# Shaping a minibinder against a (2Fe-2S) ferredoxin domain

A methionine on a loop, close to a histidine and a phenylalanine, marks the binding site on the target, a (2Fe-2S) ferredoxin domain-containing protein from Bellilinea caldifistulae. The binder is a helical protein of 90 residues that faces this site mainly with helices 4 and 5. Every structure described here, like every gain, loss or neutral result, is a computed estimate rather than a measurement.

Target sequence: MDTPKTVLHVCMGSACHQAGVFEILPVLQSLIEEYGLQDRLELKGAFCLGTCARAIVLKFDEDSILDINRRNVREKFIREVLSKVGVAES

Starting binder: NPPSEAAFSPEVRRLIREIVRLLREDGVSERDVRRVRRAVRRAVRKVKNGEDPYDVLFRAYLALYRILRRPAPRAVADALYAAIREAANQ

Predicted starting complex, target first:
Amino acid sequence: MDTPKTVLHVCMGSACHQAGVFEILPVLQSLIEEYGLQDRLELKGAFCLGTCARAIVLKFDEDSILDINRRNVREKFIREVLSKVGVAES
Amino acid sequence: NPPSEAAFSPEVRRLIREIVRLLREDGVSERDVRRVRRAVRRAVRKVKNGEDPYDVLFRAYLALYRILRRPAPRAVADALYAAIREAANQ
């Protein structure tokens, strides 16, 4: 019942900034609201969480989600994030 | 800007002026320009007060999105990025 929030870190380093991370932040926030994850998932900015050669990068526990851009952020969020936070079936 | 205004460095003050100029060139209303200016100054103060500059930058991009109702233009995002990095070096 009292599961702590999982943190999805968004790389705010220079490579991810150059790749346009500021454009995908509102999309990520909107996806959290769309799937009702406000009590289970938190977004935080962080410095480079791994190799920034694969910008834009998110980190979720031990996993990195690479090569994010405006066109794929929704699909990668569903495939890589939503599946792991354990959406309660209702 | 007054010299006592949060003791912002000359470069930070220049970058804030650049953000204001760029928004005006983009046709942003004076009301929203003032709101962005306040948000950027708040972000700089948070960094100077010891908050994590990468998380502050993340939150600042979202604040600008909410004010402008769209992602900040790239030149504005670049200036904000630079201002936060400069504030972190003080």

Each variant adds a mutation to the template, meaning the best design so far, and is compared with it. The starting binder is the first template.

## Y81I

What happens when the binder's Tyr81, in helix 5, becomes isoleucine?

Prediction: The mutation is highly damaging, and the template stays. Tyr81 lies against the target's Gly13, Ser14 and His17 and hydrogen-bonds to the Ser14 backbone. With isoleucine, the binder cannot be placed reliably on the target, so its contacts cannot be read. A short, branched side chain may be unable to cover the surface that the ring spans.

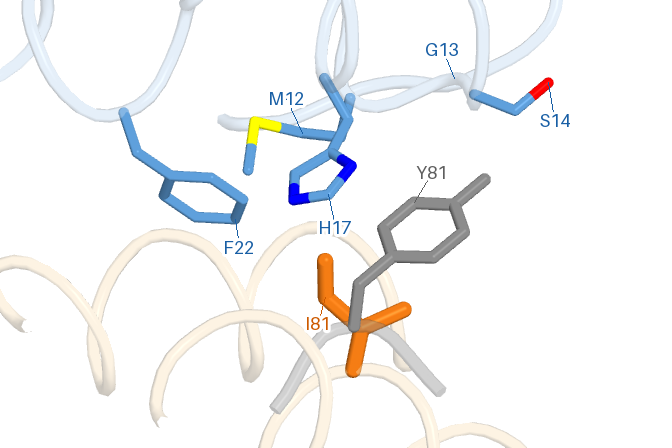
Y81I beside the target's Met12, Gly13, Ser14, His17 and Phe22, with the old side chain in gray, the new one in orange and target residues in blue. These views use one predicted model apiece and draw its polar contacts as dashes; a bond that most other predictions lack is treated as absent in the text.

## A7S

How does serine fare in place of Ala7, in the binder's first helix?

Prediction: It is tolerated, with no clear gain, and is not kept. Neither residue makes lasting contact with the target, so the added hydroxyl has no evident partner there.

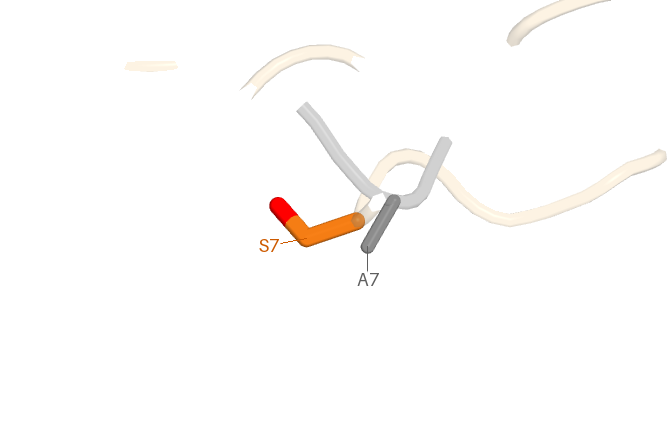
A7S, with no target residue near enough to be drawn.

## A77L

What is the effect of leucine at the binder's Ala77, in helix 5?

Prediction: Modelled binding is weaker, so alanine stays. Both side chains touch the target's Phe22, but with leucine the binder's Leu62 loses contact with the target's Pro26, and its Pro71 with Glu23. The extra bulk probably props the binder away from that target helix.

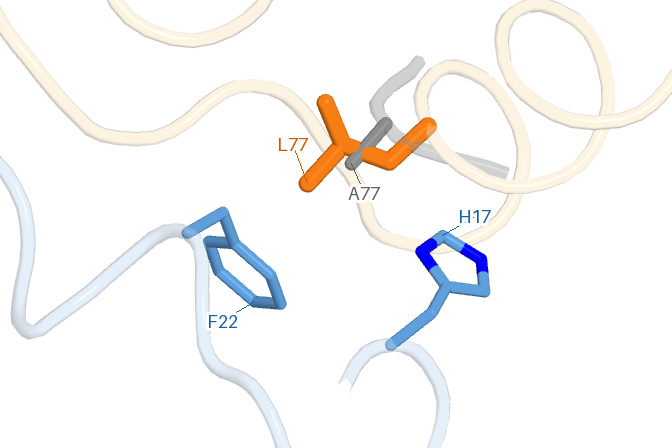
A77L next to the target's His17 and Phe22.

## A77V

And if the same binder alanine becomes valine?

Prediction: The effect is negative, and the template is unchanged. Valine touches the target's His17 as well as Phe22, and the binder's Pro71 now reaches Phe22. These added contacts do not explain the loss. Since both larger residues do worse, the space may suit only a small side chain; valine is also less comfortable in a helix than alanine.

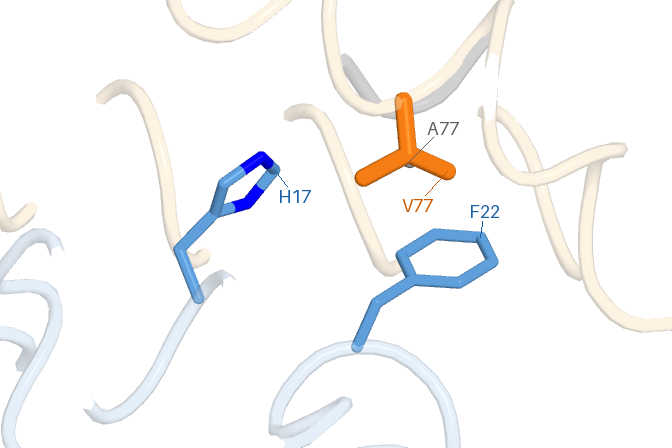
A77V with the target's His17 and Phe22.

## R74Y

How does the design respond to tyrosine in place of the binder's Arg74, in helix 5?

Prediction: The variant is less likely to bind, by the model, and is set aside. Arg74 rests against the target's Phe22 and hydrogen-bonds to the backbone of Gln18. Tyrosine keeps the Phe22 contact and both touches and hydrogen-bonds to Glu23, but gives up the Gln18 bond. A long, flexible donor that reaches the backbone appears more valuable here than a ring bonded to a mobile side chain.

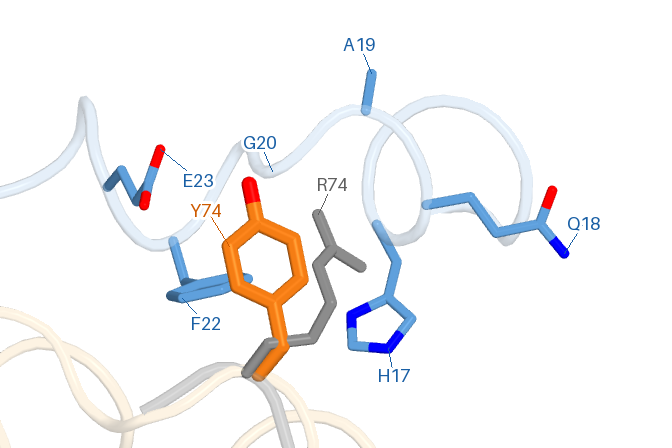
R74Y among the target's His17, Gln18, Ala19, Gly20, Phe22 and Glu23.

## Y54F

What follows when the binder's Tyr54, in helix 4, becomes phenylalanine?

Prediction: The effect is neutral, and the template keeps tyrosine. Either ring lies against the target's Met12, Ala46 and Phe47. The hydroxyl makes no hydrogen bond to the target, which probably explains why removing it matters so little.

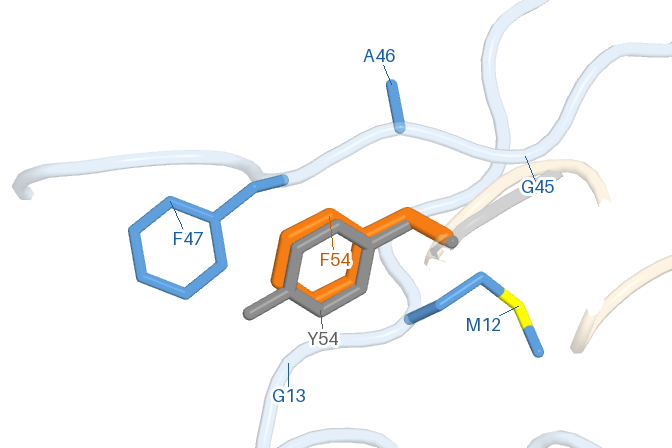
Y54F beside the target's Met12, Gly13, Gly45, Ala46 and Phe47.

## F58I

What does isoleucine do in place of Phe58, in the binder's helix 4?

Prediction: It is advantageous, and this variant becomes the template. Phe58 touches the target's Met12, Leu25, Leu43, Lys44 and Gly45. Isoleucine gives up Leu43, keeps the others and reaches Val10.

Its binder neighbours gain contacts too: Tyr54 meets the target's Gly45, Asp55 forms a salt bridge with Lys44, and Arg59 hydrogen-bonds to the Leu43 backbone. A more compact hydrophobic residue seems to let helix 4 settle against the target's strand, bringing polar partners within reach.

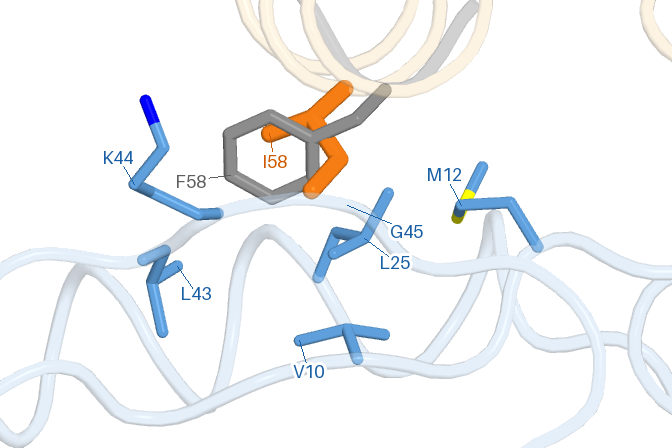
F58I among the target's Val10, Met12, Leu25, Leu43, Lys44 and Gly45.

## D78T

What comes of replacing the binder's Asp78, in helix 5, with threonine?

Prediction: There is a loss, so aspartate remains. Both residues hydrogen-bond to the target's His17, and the contacts alone do not account for the difference. A charged carboxylate may be a better partner for histidine than a neutral hydroxyl.

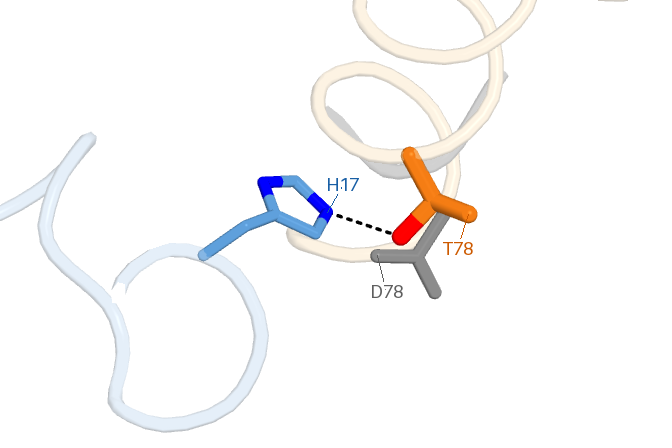
D78T and the target's His17.

## E11R

What if the binder's Glu11, in helix 2, becomes arginine?

Prediction: Modelled binding is about the same, and the mutation is not adopted. Neither side chain engages the target consistently, so the charge reversal is probably too remote to matter.

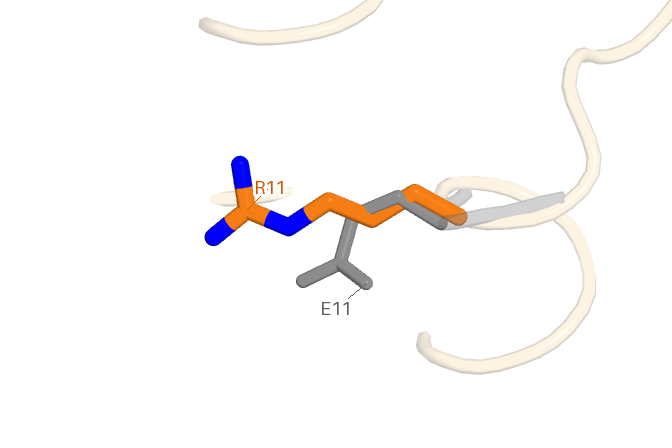
E11R, with no target residue close enough to show.

## P71K

How does lysine perform at Pro71, in the binder loop before helix 5?

Prediction: The effect is strongly negative, and proline stays. Pro71 touches the target's Glu23. Lysine keeps that contact and adds a salt bridge to it, but also brings its positive charge near the target's Arg70. That repulsion, perhaps with the loss of proline's stiffening of the loop, may outweigh the new ion pair.

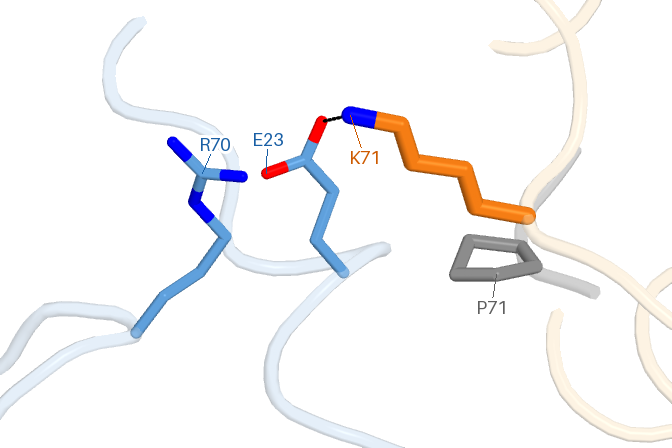
P71K with the target's Glu23 and Arg70.

## Y81F

What happens when phenylalanine replaces the binder's Tyr81?

Prediction: The mutation is tolerated, and the template stands. In this template, Tyr81 touches the target's His17 and hydrogen-bonds to the backbone of Met12 and Ser14. Phenylalanine cannot make those bonds, but stays against His17 and touches Gly13. Together with the large predicted loss for isoleucine, this suggests that the aromatic ring matters more than its hydroxyl.

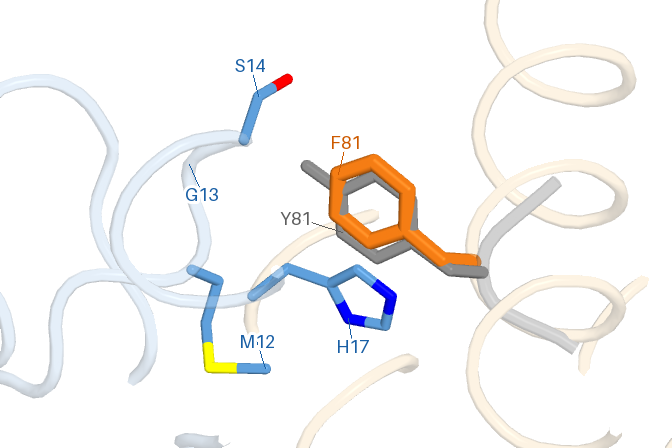
Y81F beside the target's Met12, Gly13, Ser14 and His17.

## I58Y

What is the result of tyrosine at the binder's Ile58?

Prediction: Modelled binding is much weaker, so isoleucine is retained. Tyrosine touches the same target residues as the original phenylalanine, trading Val10 for Leu43. The neighbouring contacts that came with isoleucine disappear: the binder's Tyr54 with Gly45, Asp55 with Lys44, and Arg59 with the Leu43 backbone. The binder's Tyr81 gains contact with Gly13 and Ser14, which does not compensate. Both rings seem too bulky for this spot, and tyrosine also brings a polar group to a largely hydrophobic patch.

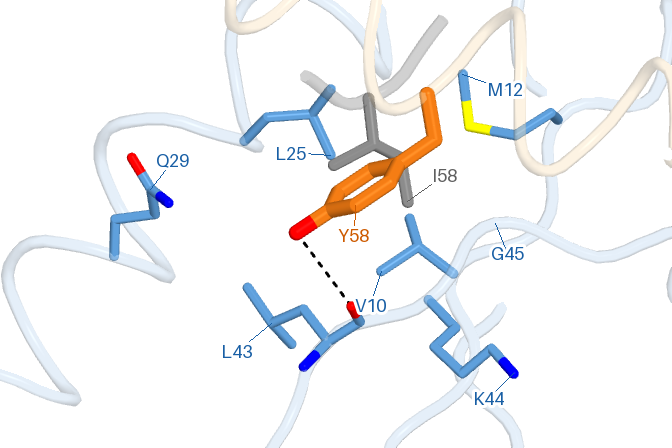
I58Y among the target's Val10, Met12, Leu25, Gln29, Leu43, Lys44 and Gly45.

## A79V

How does valine fare at Ala79, in the binder's helix 5?

Prediction: Little changes, and the template keeps alanine. Although it sits next to the binder's Asp78, this position has no persistent contact with the target in either form. That is probably why valine is accepted here but not at position 77.

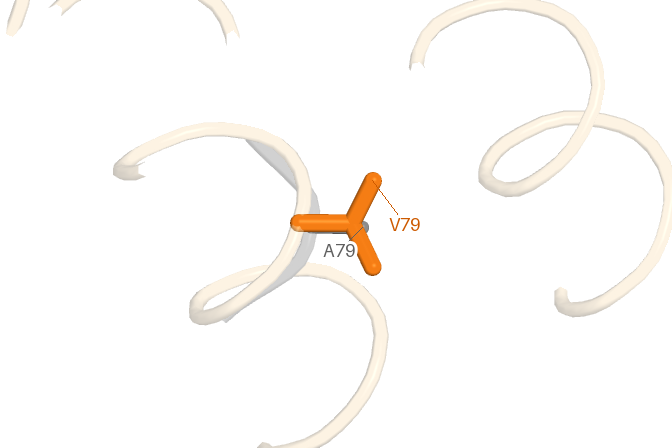
A79V, with no target residue in drawing range.

## L57V

What follows when Leu57, in the binder's helix 4, becomes valine?

Prediction: The loss is large, and leucine stays. Leu57 touches the target's Met12; valine touches Met12 and Phe22, but the surrounding interface rearranges. The binder's Tyr61 loses its Met12 contact and His17 hydrogen bond, instead meeting Pro26 and bonding to the Phe22 backbone. The binder's Arg59 swaps its bond to the Leu43 backbone for a salt bridge with Glu42. Leucine's reach may be what holds helix 4 in register over Met12.

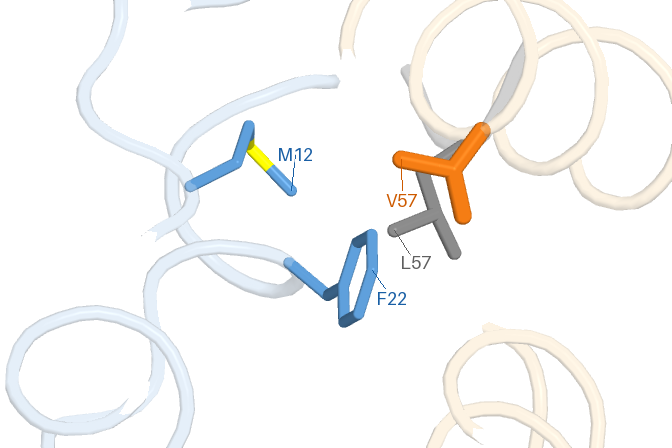
L57V next to the target's Met12 and Phe22.

## Y61F

What is the effect of phenylalanine at the binder's Tyr61, in helix 4?

Prediction: The effect is positive, and the variant is the new template. Both rings lie against the target's Met12, Phe22 and Leu25, and only tyrosine's hydrogen bond to His17 is lost. The contacts offer no direct explanation for the gain. In these hydrophobic surroundings, burying a hydroxyl may cost more than its bond repays, especially as the binder's Asp78 already partners His17.

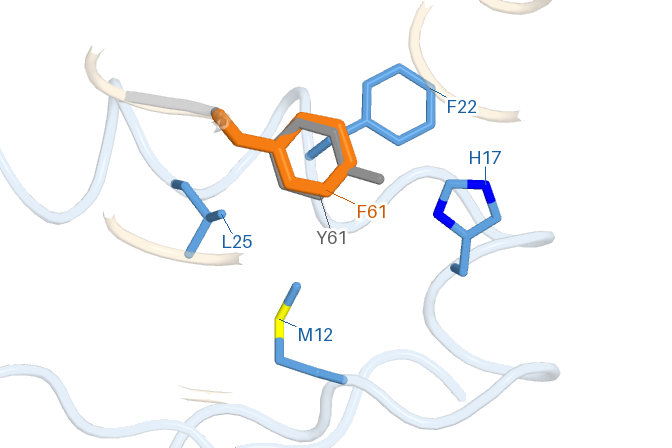
Y61F among the target's Met12, His17, Phe22 and Leu25.

## R85M

What happens when methionine replaces Arg85, in the binder's helix 5?

Prediction: The change is neutral and is not carried forward. In this template neither residue keeps in touch with the target, so exchanging a charge for a hydrophobic chain seems to leave the interface undisturbed.

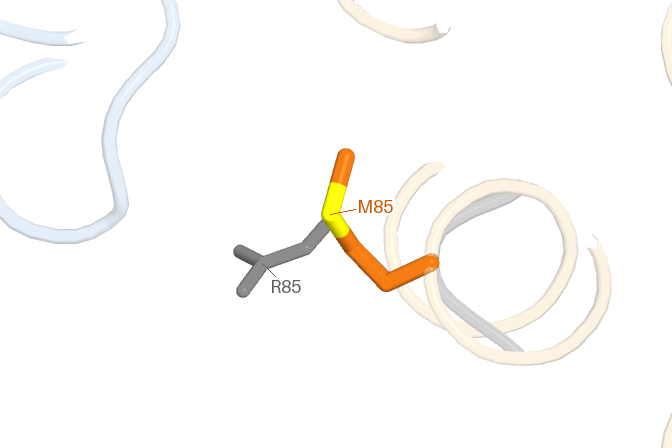
R85M, with no target residue near enough to appear.

## Y54A

How does the design respond when the binder's Tyr54 becomes alanine?

Prediction: Modelled binding is stronger, and this variant becomes the template. Despite its size, alanine touches the same target residues: Met12, Gly45, Ala46 and Phe47. The binder's Pro53, Leu57 and Arg85 now all reach Phe47 as well. Removing the ring apparently makes room for Phe47 to nestle against the binder, which would fit the neutral result for phenylalanine, where the bulk remains.

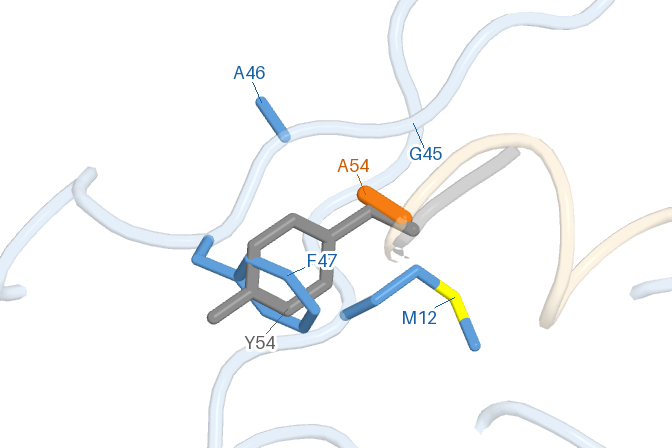
Y54A beside the target's Met12, Gly45, Ala46 and Phe47.

## The resulting design

The best design carries F58I/Y61F/Y54A. By the model, it is far more likely to bind than the starting binder, and its interface is predicted with confidence.

Final binder: NPPSEAAFSPEVRRLIREIVRLLREDGVSERDVRRVRRAVRRAVRKVKNGEDPADVLIRAFLALYRILRRPAPRAVADALYAAIREAANQ

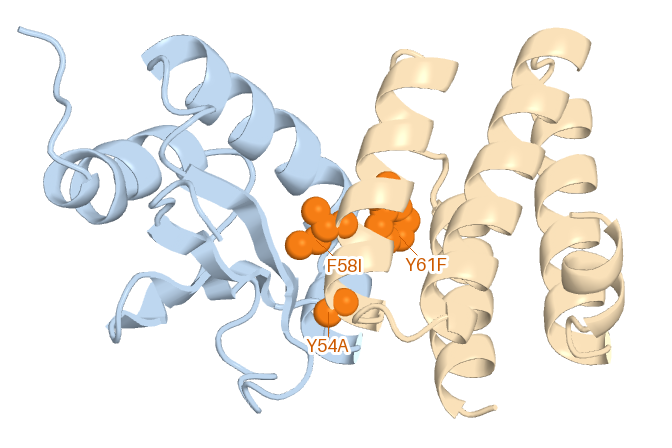
The final complex, with the target in pale blue, the binder in pale orange and the side chains that differ from the start as orange spheres.

## What this target wants from a binder

The predictions favor a closely fitted hydrophobic face on helix 4, centred on the target's Met12. On the binder, that means a small residue at 54 to leave room for the target's Phe47, leucine at 57, compact isoleucine at 58 and phenylalanine at 61. Alongside them, the binder's Asp55 and Arg59 make polar links to the target's strand from Leu43 to Gly45, while its Leu62 and Tyr65 cover Pro26.

On helix 5, the predictions favor arginine at 74 for the target's Gln18 backbone, alanine at 77 against Phe22, aspartate at 78 for His17, and an aromatic ring at 81, with or without a hydroxyl. Proline suits loop position 71.

They disfavor rings at binder positions 54 and 58, added bulk at 77, shorter branched residues at 57 and 81, and lysine at 71, near the target's Arg70. The mutations tried away from the interface make little difference. At this site, a close fit appears to matter more than an extra hydrogen bond or salt bridge.